Designing a minibinder for a Branchiostoma perlucin-like protein

The target is a perlucin-like protein from Branchiostoma, with this sequence: MRQLSTTVDTLKRDLDKERSRTAGLEQRLYEMSKVPVSCPKGYAVFSEICYKAFNTRKTFSGAAAACREDGGTLAMPRDAETNGFLVSLYTSVSDQGNVWFGLHDLREEGSYEWEDGSALGTYNSWGPGEPNNHWDSEDCVHYYPIKSDKWNDAECNCQFCFTCQTVPGRP

The binder starts as: GLPAISRKMTDAEILREIKMLNDRSEAALKALASEDGSGMSPAEKEAAYMRLARENRVHFEELERQLQ

In silico complex, binder last:
Amino acid sequence: MRQLSTTVDTLKRDLDKERSRTAGLEQRLYEMSKVPVSCPKGYAVFSEICYKAFNTRKTFSGAAAACREDGGTLAMPRDAETNGFLVSLYTSVSDQGNVWFGLHDLREEGSYEWEDGSALGTYNSWGPGEPNNHWDSEDCVHYYPIKSDKWNDAECNCQFCFTCQTVPGRP
Amino acid sequence: GLPAISRKMTDAEILREIKMLNDRSEAALKALASEDGSGMSPAEKEAAYMRLARENRVHFEELERQLQ
């Protein structure tokens, strides 16, 4: 039969070790904070977020995975200023086709959410009559340049160009 | 379930998470050492604290990776 006081002493020792480890992390962060942050190569900064438009076609999941390789996600234009920047960004890289960004309703049909899991707020730039997921198979969102760069939903397996976002960091 | 975010974190975000880990560990230690009105048995308290320790370890490893 184990006594509570012996168990408490063991847990106290383990928690004290945890505090030592977190103190070590704080020191590492302090030393690293002396190095200035910047965007990864090829990324442009807007409102303290780094963005890059890719002129390579991928499915939605393939594009998201490519962004994850850079430490980021597909871009999340939560306001008009960011949306306008993203449109000008991919226009400067490519003069064609649809461009994935990080909005979808894959978890629950009709409930759009960003790649970070937050719900779509009040800002949107849907094209006329969109979203129109008539077949329950158009769950991913892209820019539609031919329709004035408005948002459109499409099948996630379509192969489109895409835009990533990440935060400034250190190499 | 909700996917874990694997994006890069800012220095401010990392610092905030480190402080939360420390605060959770301190709160757990205080709760373990004191009587409370929770109605939890000693075994239930131990299980809850062991679960917290596992969660903190996973979280700590992610923060460590962010500082690589």

All structures here are computed, and every verdict on binding is a prediction drawn from them, not a measurement.

Is lysine in place of the binder's Glu64 expected to increase affinity? No; a large decrease is expected, with no reliable bound pose. Glu64, on the second helix, rests against the target's Leu25. Lysine may clash in charge with the target's nearby arginines. The starting sequence remains the working design, the one each replacement is made on and judged against.

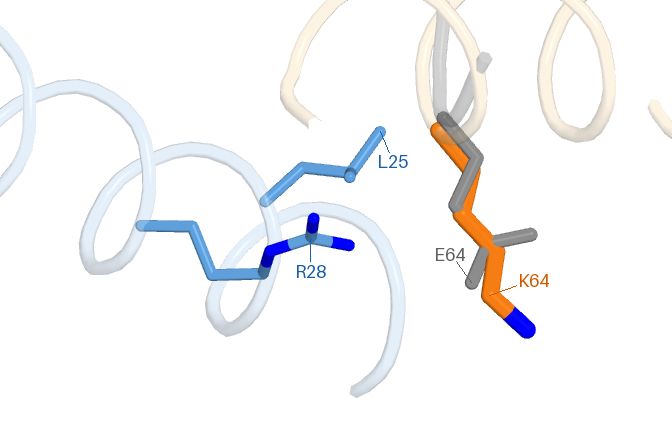
Lysine in place of Glu64, overlaid on the earlier pose near the target's Leu25 and Arg28, with the old side chain gray, the new orange and the target blue. In every panel, a dashed line is a polar contact in that particular model; the text goes by what most predictions agree on, which may be fewer bonds.

How would binding shift with aspartate in place of Leu32 and asparagine in place of Glu46? It would likely weaken sharply. Leu32, on the first helix, meets the target's Leu11, and Glu46, on the second, meets its Thr7. The variant finds no dependable pose, perhaps because a charge suits a greasy contact poorly.

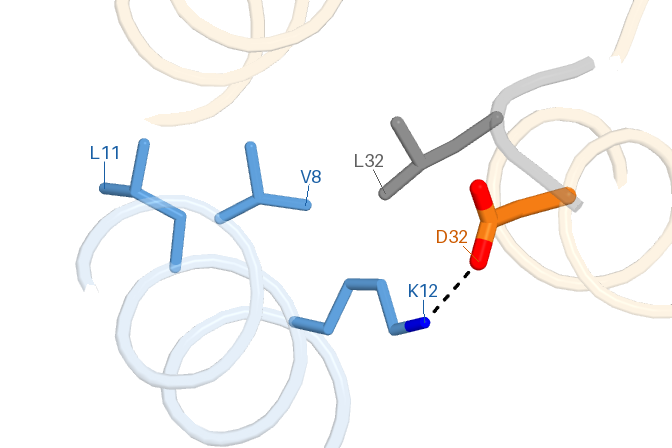
Aspartate in place of Leu32, with the target's Val8, Leu11 and Lys12.

What would you expect from glutamine in place of Lys8, histidine in place of Leu21 and leucine in place of Glu64? Probably much weaker binding, with an uncertain pose. Lys8, in the opening loop, shares a backbone hydrogen bond with the target's Gly71. Leu21 only grazes the target's Thr22, while Glu64 lies on its Leu25. The loss cannot be pinned on one replacement.

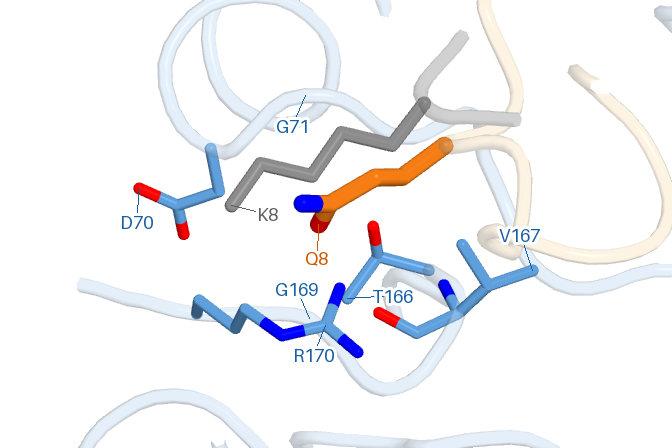
Glutamine in place of Lys8, overlaid on the earlier pose near the target's Gly71 and Val167.

Is glutamate in place of Ala12 expected to raise affinity? No; a steep drop is expected, and the binder no longer docks convincingly. This first-helix alanine has no lasting target contact, so the contacts offer no explanation.

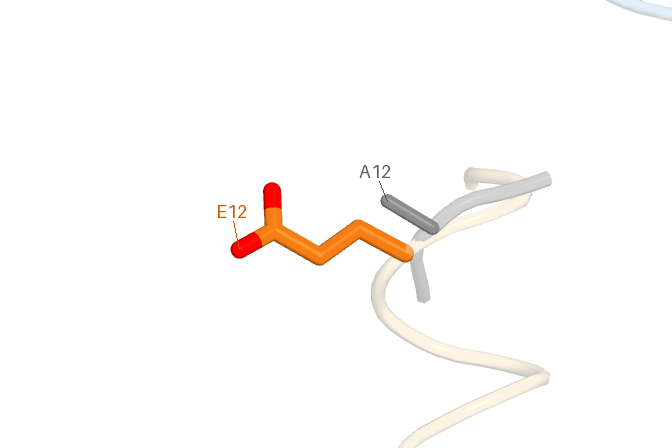
Glutamate in place of Ala12, with no target residue close enough to draw.

How would binding shift with arginine in place of Lys19 and proline in place of Leu63? It would likely weaken greatly, leaving no clear pose. Lys19 makes no regular contact, but Leu63 sits against the target's Leu25. Proline lacks a backbone hydrogen-bond donor and may disrupt the second helix.

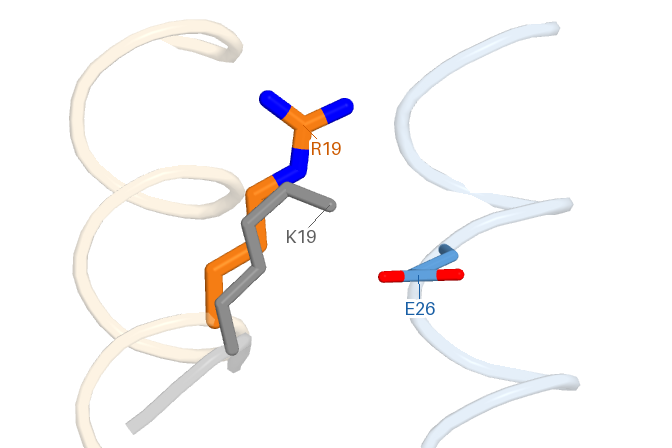
Arginine in place of Lys19, overlaid on the earlier pose near the target's Glu26.

What might glycine in place of Lys8 and tryptophan in place of Leu21 do to binding? Probably weaken it severely, with no settled pose. Glycine could loosen the loop that bonds to the target's Gly71, and tryptophan could crowd the spot beside its Thr22.

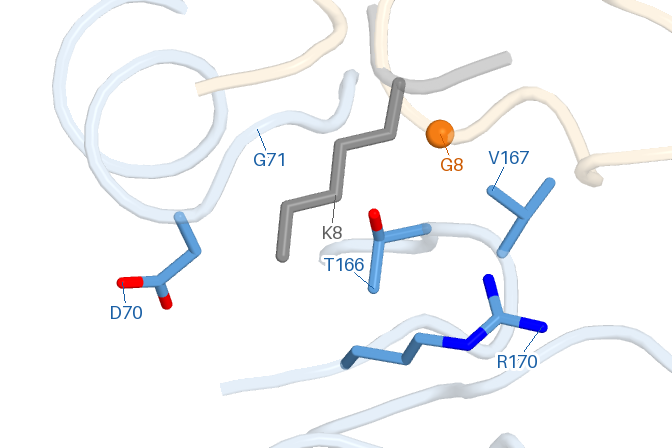
Glycine in place of Lys8, overlaid on the earlier pose near the target's Gly71 and Val167.

Are glutamate in place of Ser25, leucine in place of Glu26 and isoleucine in place of Leu63 expected to increase affinity? No; a large decrease is expected, without a trustworthy pose. Ser25 brushes the target's Leu15 and Glu18, and Glu26 its Arg19. The replacements may bring two acids together, remove a favorable charge and disturb the fit against the target's Leu25.

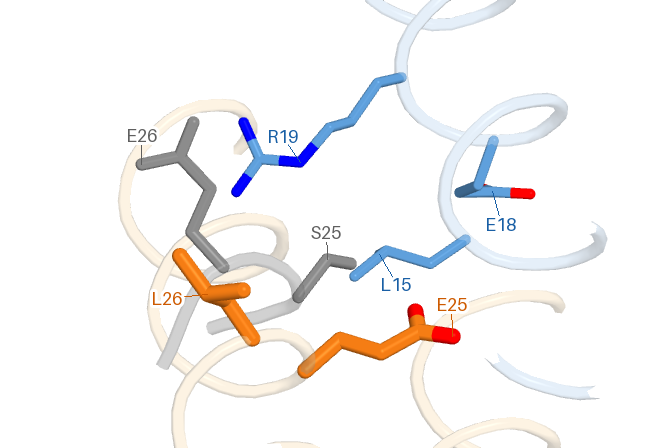
Glutamate in place of Ser25 and leucine in place of Glu26, with the target's Leu15, Glu18 and Arg19.

How would binding shift with methionine in place of Ile18 and tryptophan in place of Ala33? It would likely weaken drastically, and the pose becomes unreliable. Ile18 nestles among the target's Thr22, Leu25 and Glu26, while Ala33 has no stable contact. Flexible methionine may fill that site less well, or tryptophan may be too bulky.

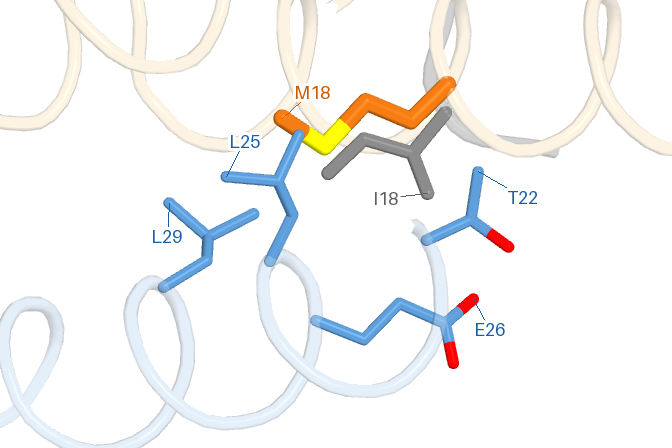
Methionine in place of Ile18, overlaid on the earlier pose near the target's Thr22, Leu25 and Glu26.

What would you expect from arginine in place of Lys8, asparagine in place of Glu17 and leucine in place of Ala33? Probably weaker binding. Arg8 keeps the backbone bond to the target's Gly71, but leans on its Val167 and Gly169 instead. Leu33 newly reaches the target's Val8 and Lys12, and position 17 stays out of contact. These contacts do not account for the decline.

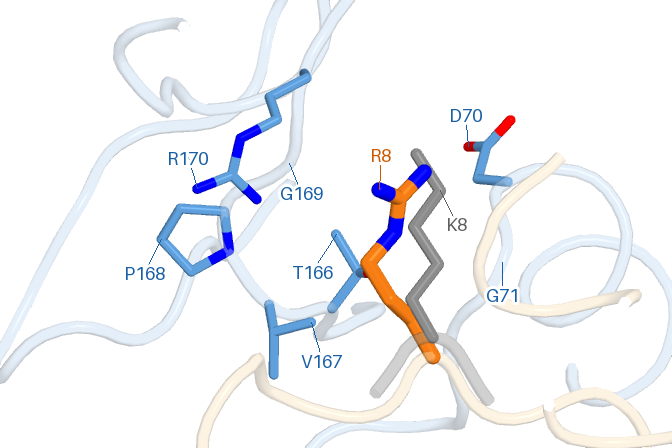
Arginine in place of Lys8, with the target's Gly71, Val167 and Gly169.

Are glutamate in place of Arg7 and phenylalanine in place of Met50 expected to raise affinity? No; a large fall is expected, with no credible pose. Arg7 skims the target's loop from Gly71 to Thr73, and Met50 skims its Leu11. Reversed charge or added bulk could be responsible, though such light contacts say little.

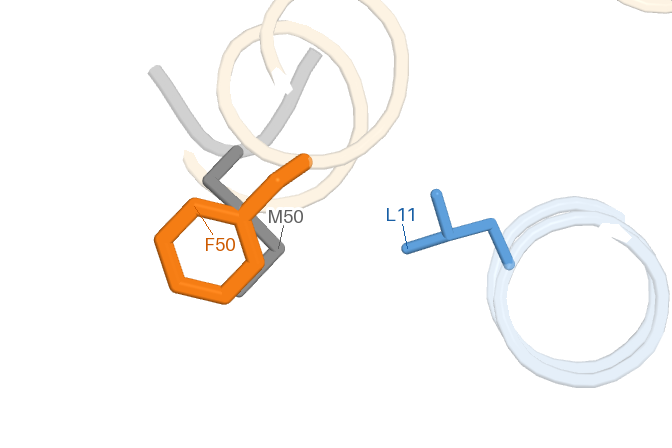
Phenylalanine in place of Met50, with the target's Leu11.

How would binding shift with phenylalanine in place of Leu29 and glutamate in place of Arg57? It would probably strengthen. Leu29 meets only the target's Leu15, whereas the larger ring also covers its Leu11 and Lys12. Arg57 has no steady partner, but Glu57 forms a salt bridge with the target's Arg21, as Glu64 now does too. The binder's Asn22 and Phe60 also gain contacts, while Lys8 eases off the target's Gly71. Either replacement could explain the gain, and both enter the working design.

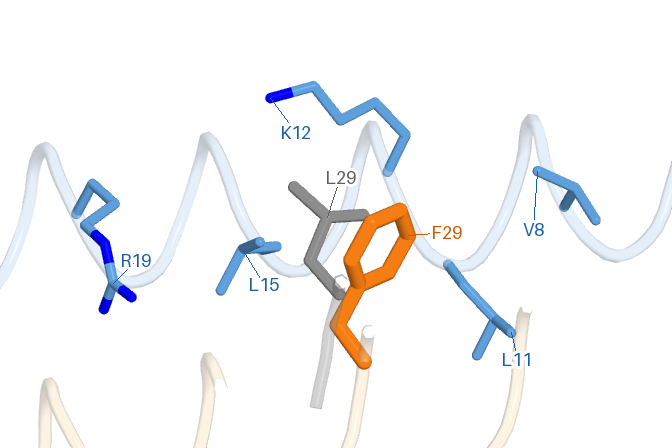
Phenylalanine in place of Leu29, with the target's Leu11, Lys12 and Leu15.

What would serine in place of Thr10 do to binding? Probably strengthen it. This loop threonine rests on the target's Val167, which the smaller serine hardly reaches. A lighter contact does not explain the gain, but Ser10 joins the working design.

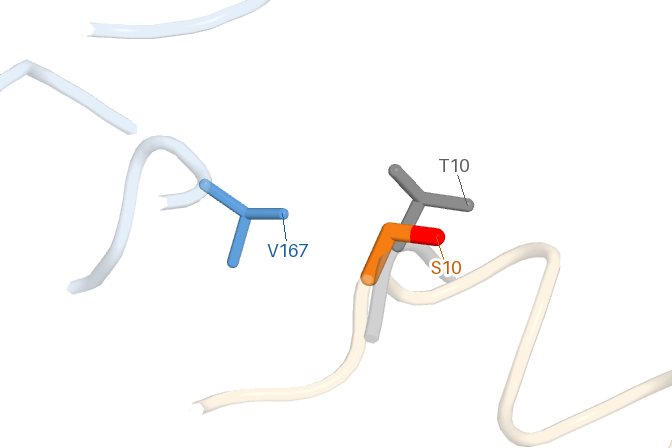
Serine in place of Thr10, with the target's Val167.

Are serine in place of Lys8 and isoleucine in place of Tyr49 expected to increase affinity? No; a large decrease is expected, with no dependable pose. Lys8 now lies against the target's Gly71 and Val167, and Tyr49, on the second helix, covers its Leu11 and Asp14. Shorter side chains may leave both patches exposed.

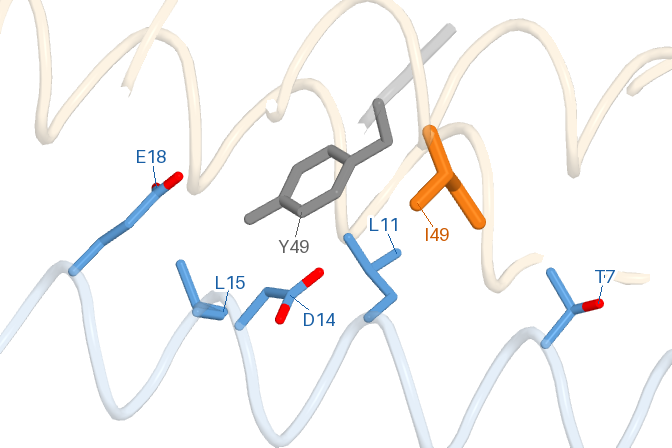
Isoleucine in place of Tyr49, with the target's Leu11 and Asp14.

How would binding shift with arginine in place of Lys8, leucine in place of Met9 and leucine in place of Ala33? It would probably strengthen. Arg8 keeps lysine's contacts and adds a hydrogen bond to the backbone of the target's Val167, which position 9 still only brushes. Leu33 reaches the target's Val8, and Glu64 takes over from Leu63 against its Leu25. All three replacements are kept. Arg8 and Leu33 also appeared in a design predicted to be weaker, so their value seems to depend on the surrounding sequence.

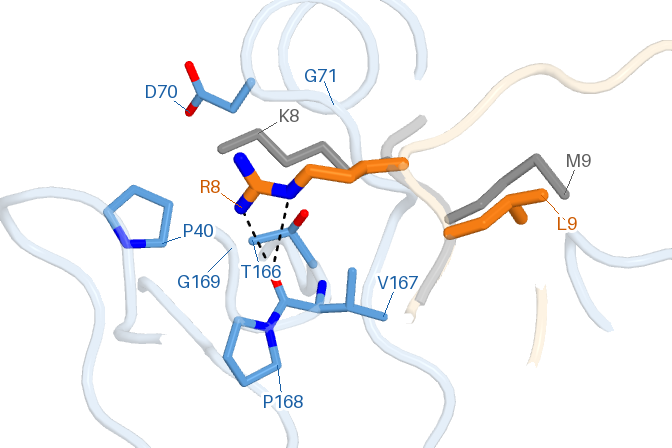
Arginine in place of Lys8 and leucine in place of Met9, with the target's Gly71, Thr166 and Val167.

What would you expect from alanine in place of Glu13 and glutamine in place of Glu57? Probably far weaker binding, and no clear pose. Glu13 just grazes the target's Val167, but Glu57 pairs with its Arg21. Neutral glutamine cannot form that salt bridge, a plausible though unproven cause.

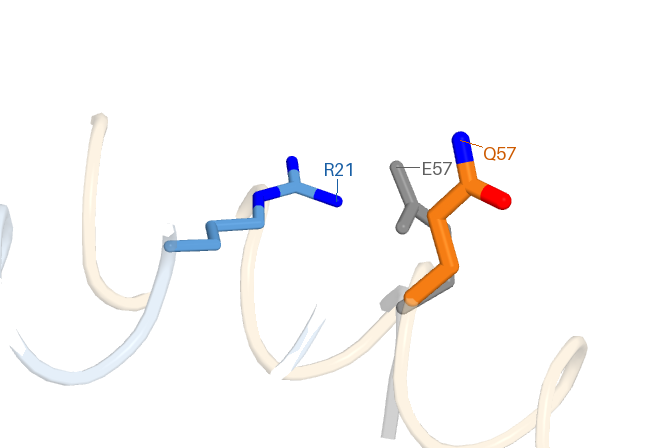
Glutamine in place of Glu57, with the target's Arg21.

Are valine in place of Ser6, threonine in place of Ser41 and tyrosine in place of Glu46 expected to raise affinity? No; essentially no change is expected. The two loop positions make little or no contact. Tyr46 settles on the target's Thr7 and Leu11, which glutamate only brushes, but Asn56 loses its hydrogen bond to the target's Glu18. These effects may cancel, and the working design stays as it is.

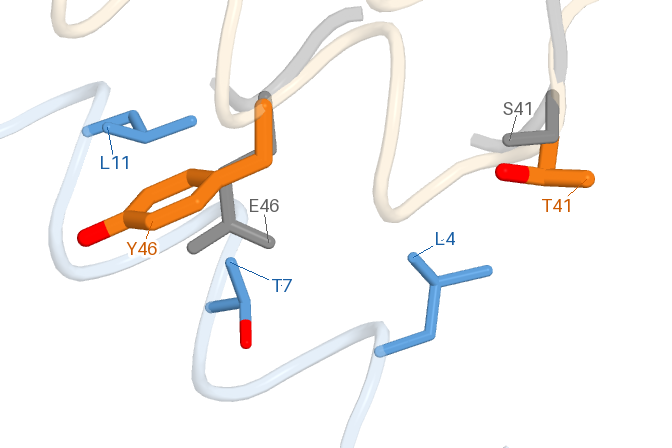
Tyrosine in place of Glu46 and threonine in place of Ser41, with the target's Leu4, Thr7 and Leu11.

How would binding shift with glutamine in place of Asn22, glutamine in place of Asn56 and phenylalanine in place of Glu61? It would probably strengthen. Asn22 makes only glancing contacts at this stage, while the longer Gln22 hydrogen-bonds to the target's Thr22 and Glu26. Gln56 preserves the bond to the target's Glu18, position 61 stays marginal beside its Arg21, and Leu63 returns to its Leu25. Glutamine's reach at 22 is a plausible reason, though it is not tested alone. All three replacements are kept.

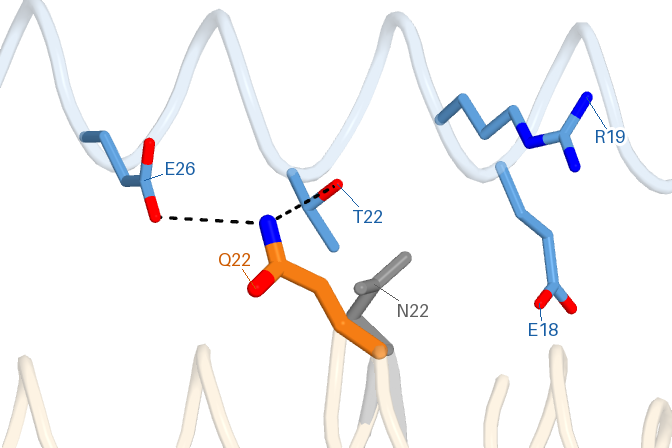
Glutamine in place of Asn22, with the target's Glu18, Arg19, Thr22 and Glu26.

This design is the best overall, predicted to bind far better than the start: GLPAISRRLSDAEILREIKMLQDRSEAAFKALLSEDGSGMSPAEKEAAYMRLAREQEVHFFELERQLQ

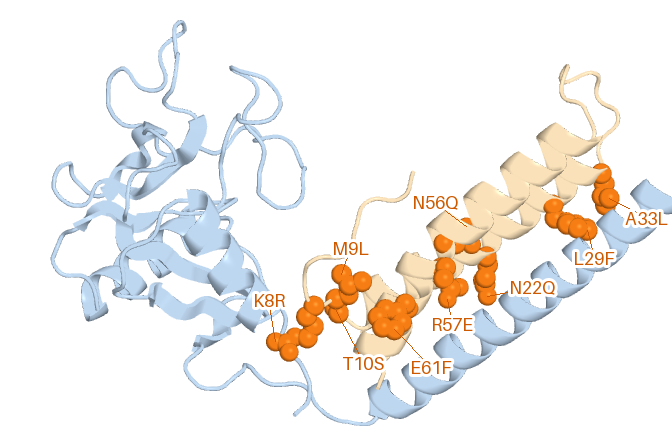
The final complex, with the target pale blue, the binder pale orange and side chains that differ from the start as orange spheres.

The predictions favor a binder that covers the greasy stripe along the target's helix. Phe29, Leu32, Leu33 and Tyr49 supply nonpolar surface for the target's Val8, Leu11 and Leu15. Ile14, Leu15, Ile18, Phe60, Leu63 and Leu67 do the same around its Leu25 and Leu29.

Along the edges, they favor complementary polar groups. The acids Asp11, Glu26, Glu57 and Glu64 meet the target's Arg170, Arg19 and Arg21, and Lys19 meets its Glu26. Gln22 hydrogen-bonds to the target's Thr22 and Glu26, and Ser25 and Gln56 to its Glu18. In the binder's loop, they favor a long basic residue at 8, backbone-bonded to the target's Gly71, and serine over threonine at 10.

They disfavor lysine at 64 and glutamate at 12, each tested alone. On the weaker evidence of combined replacements, they also argue against charge on the greasy stripe, proline within a helix, shorter side chains at 8 and 49, and loss of the acid at 57.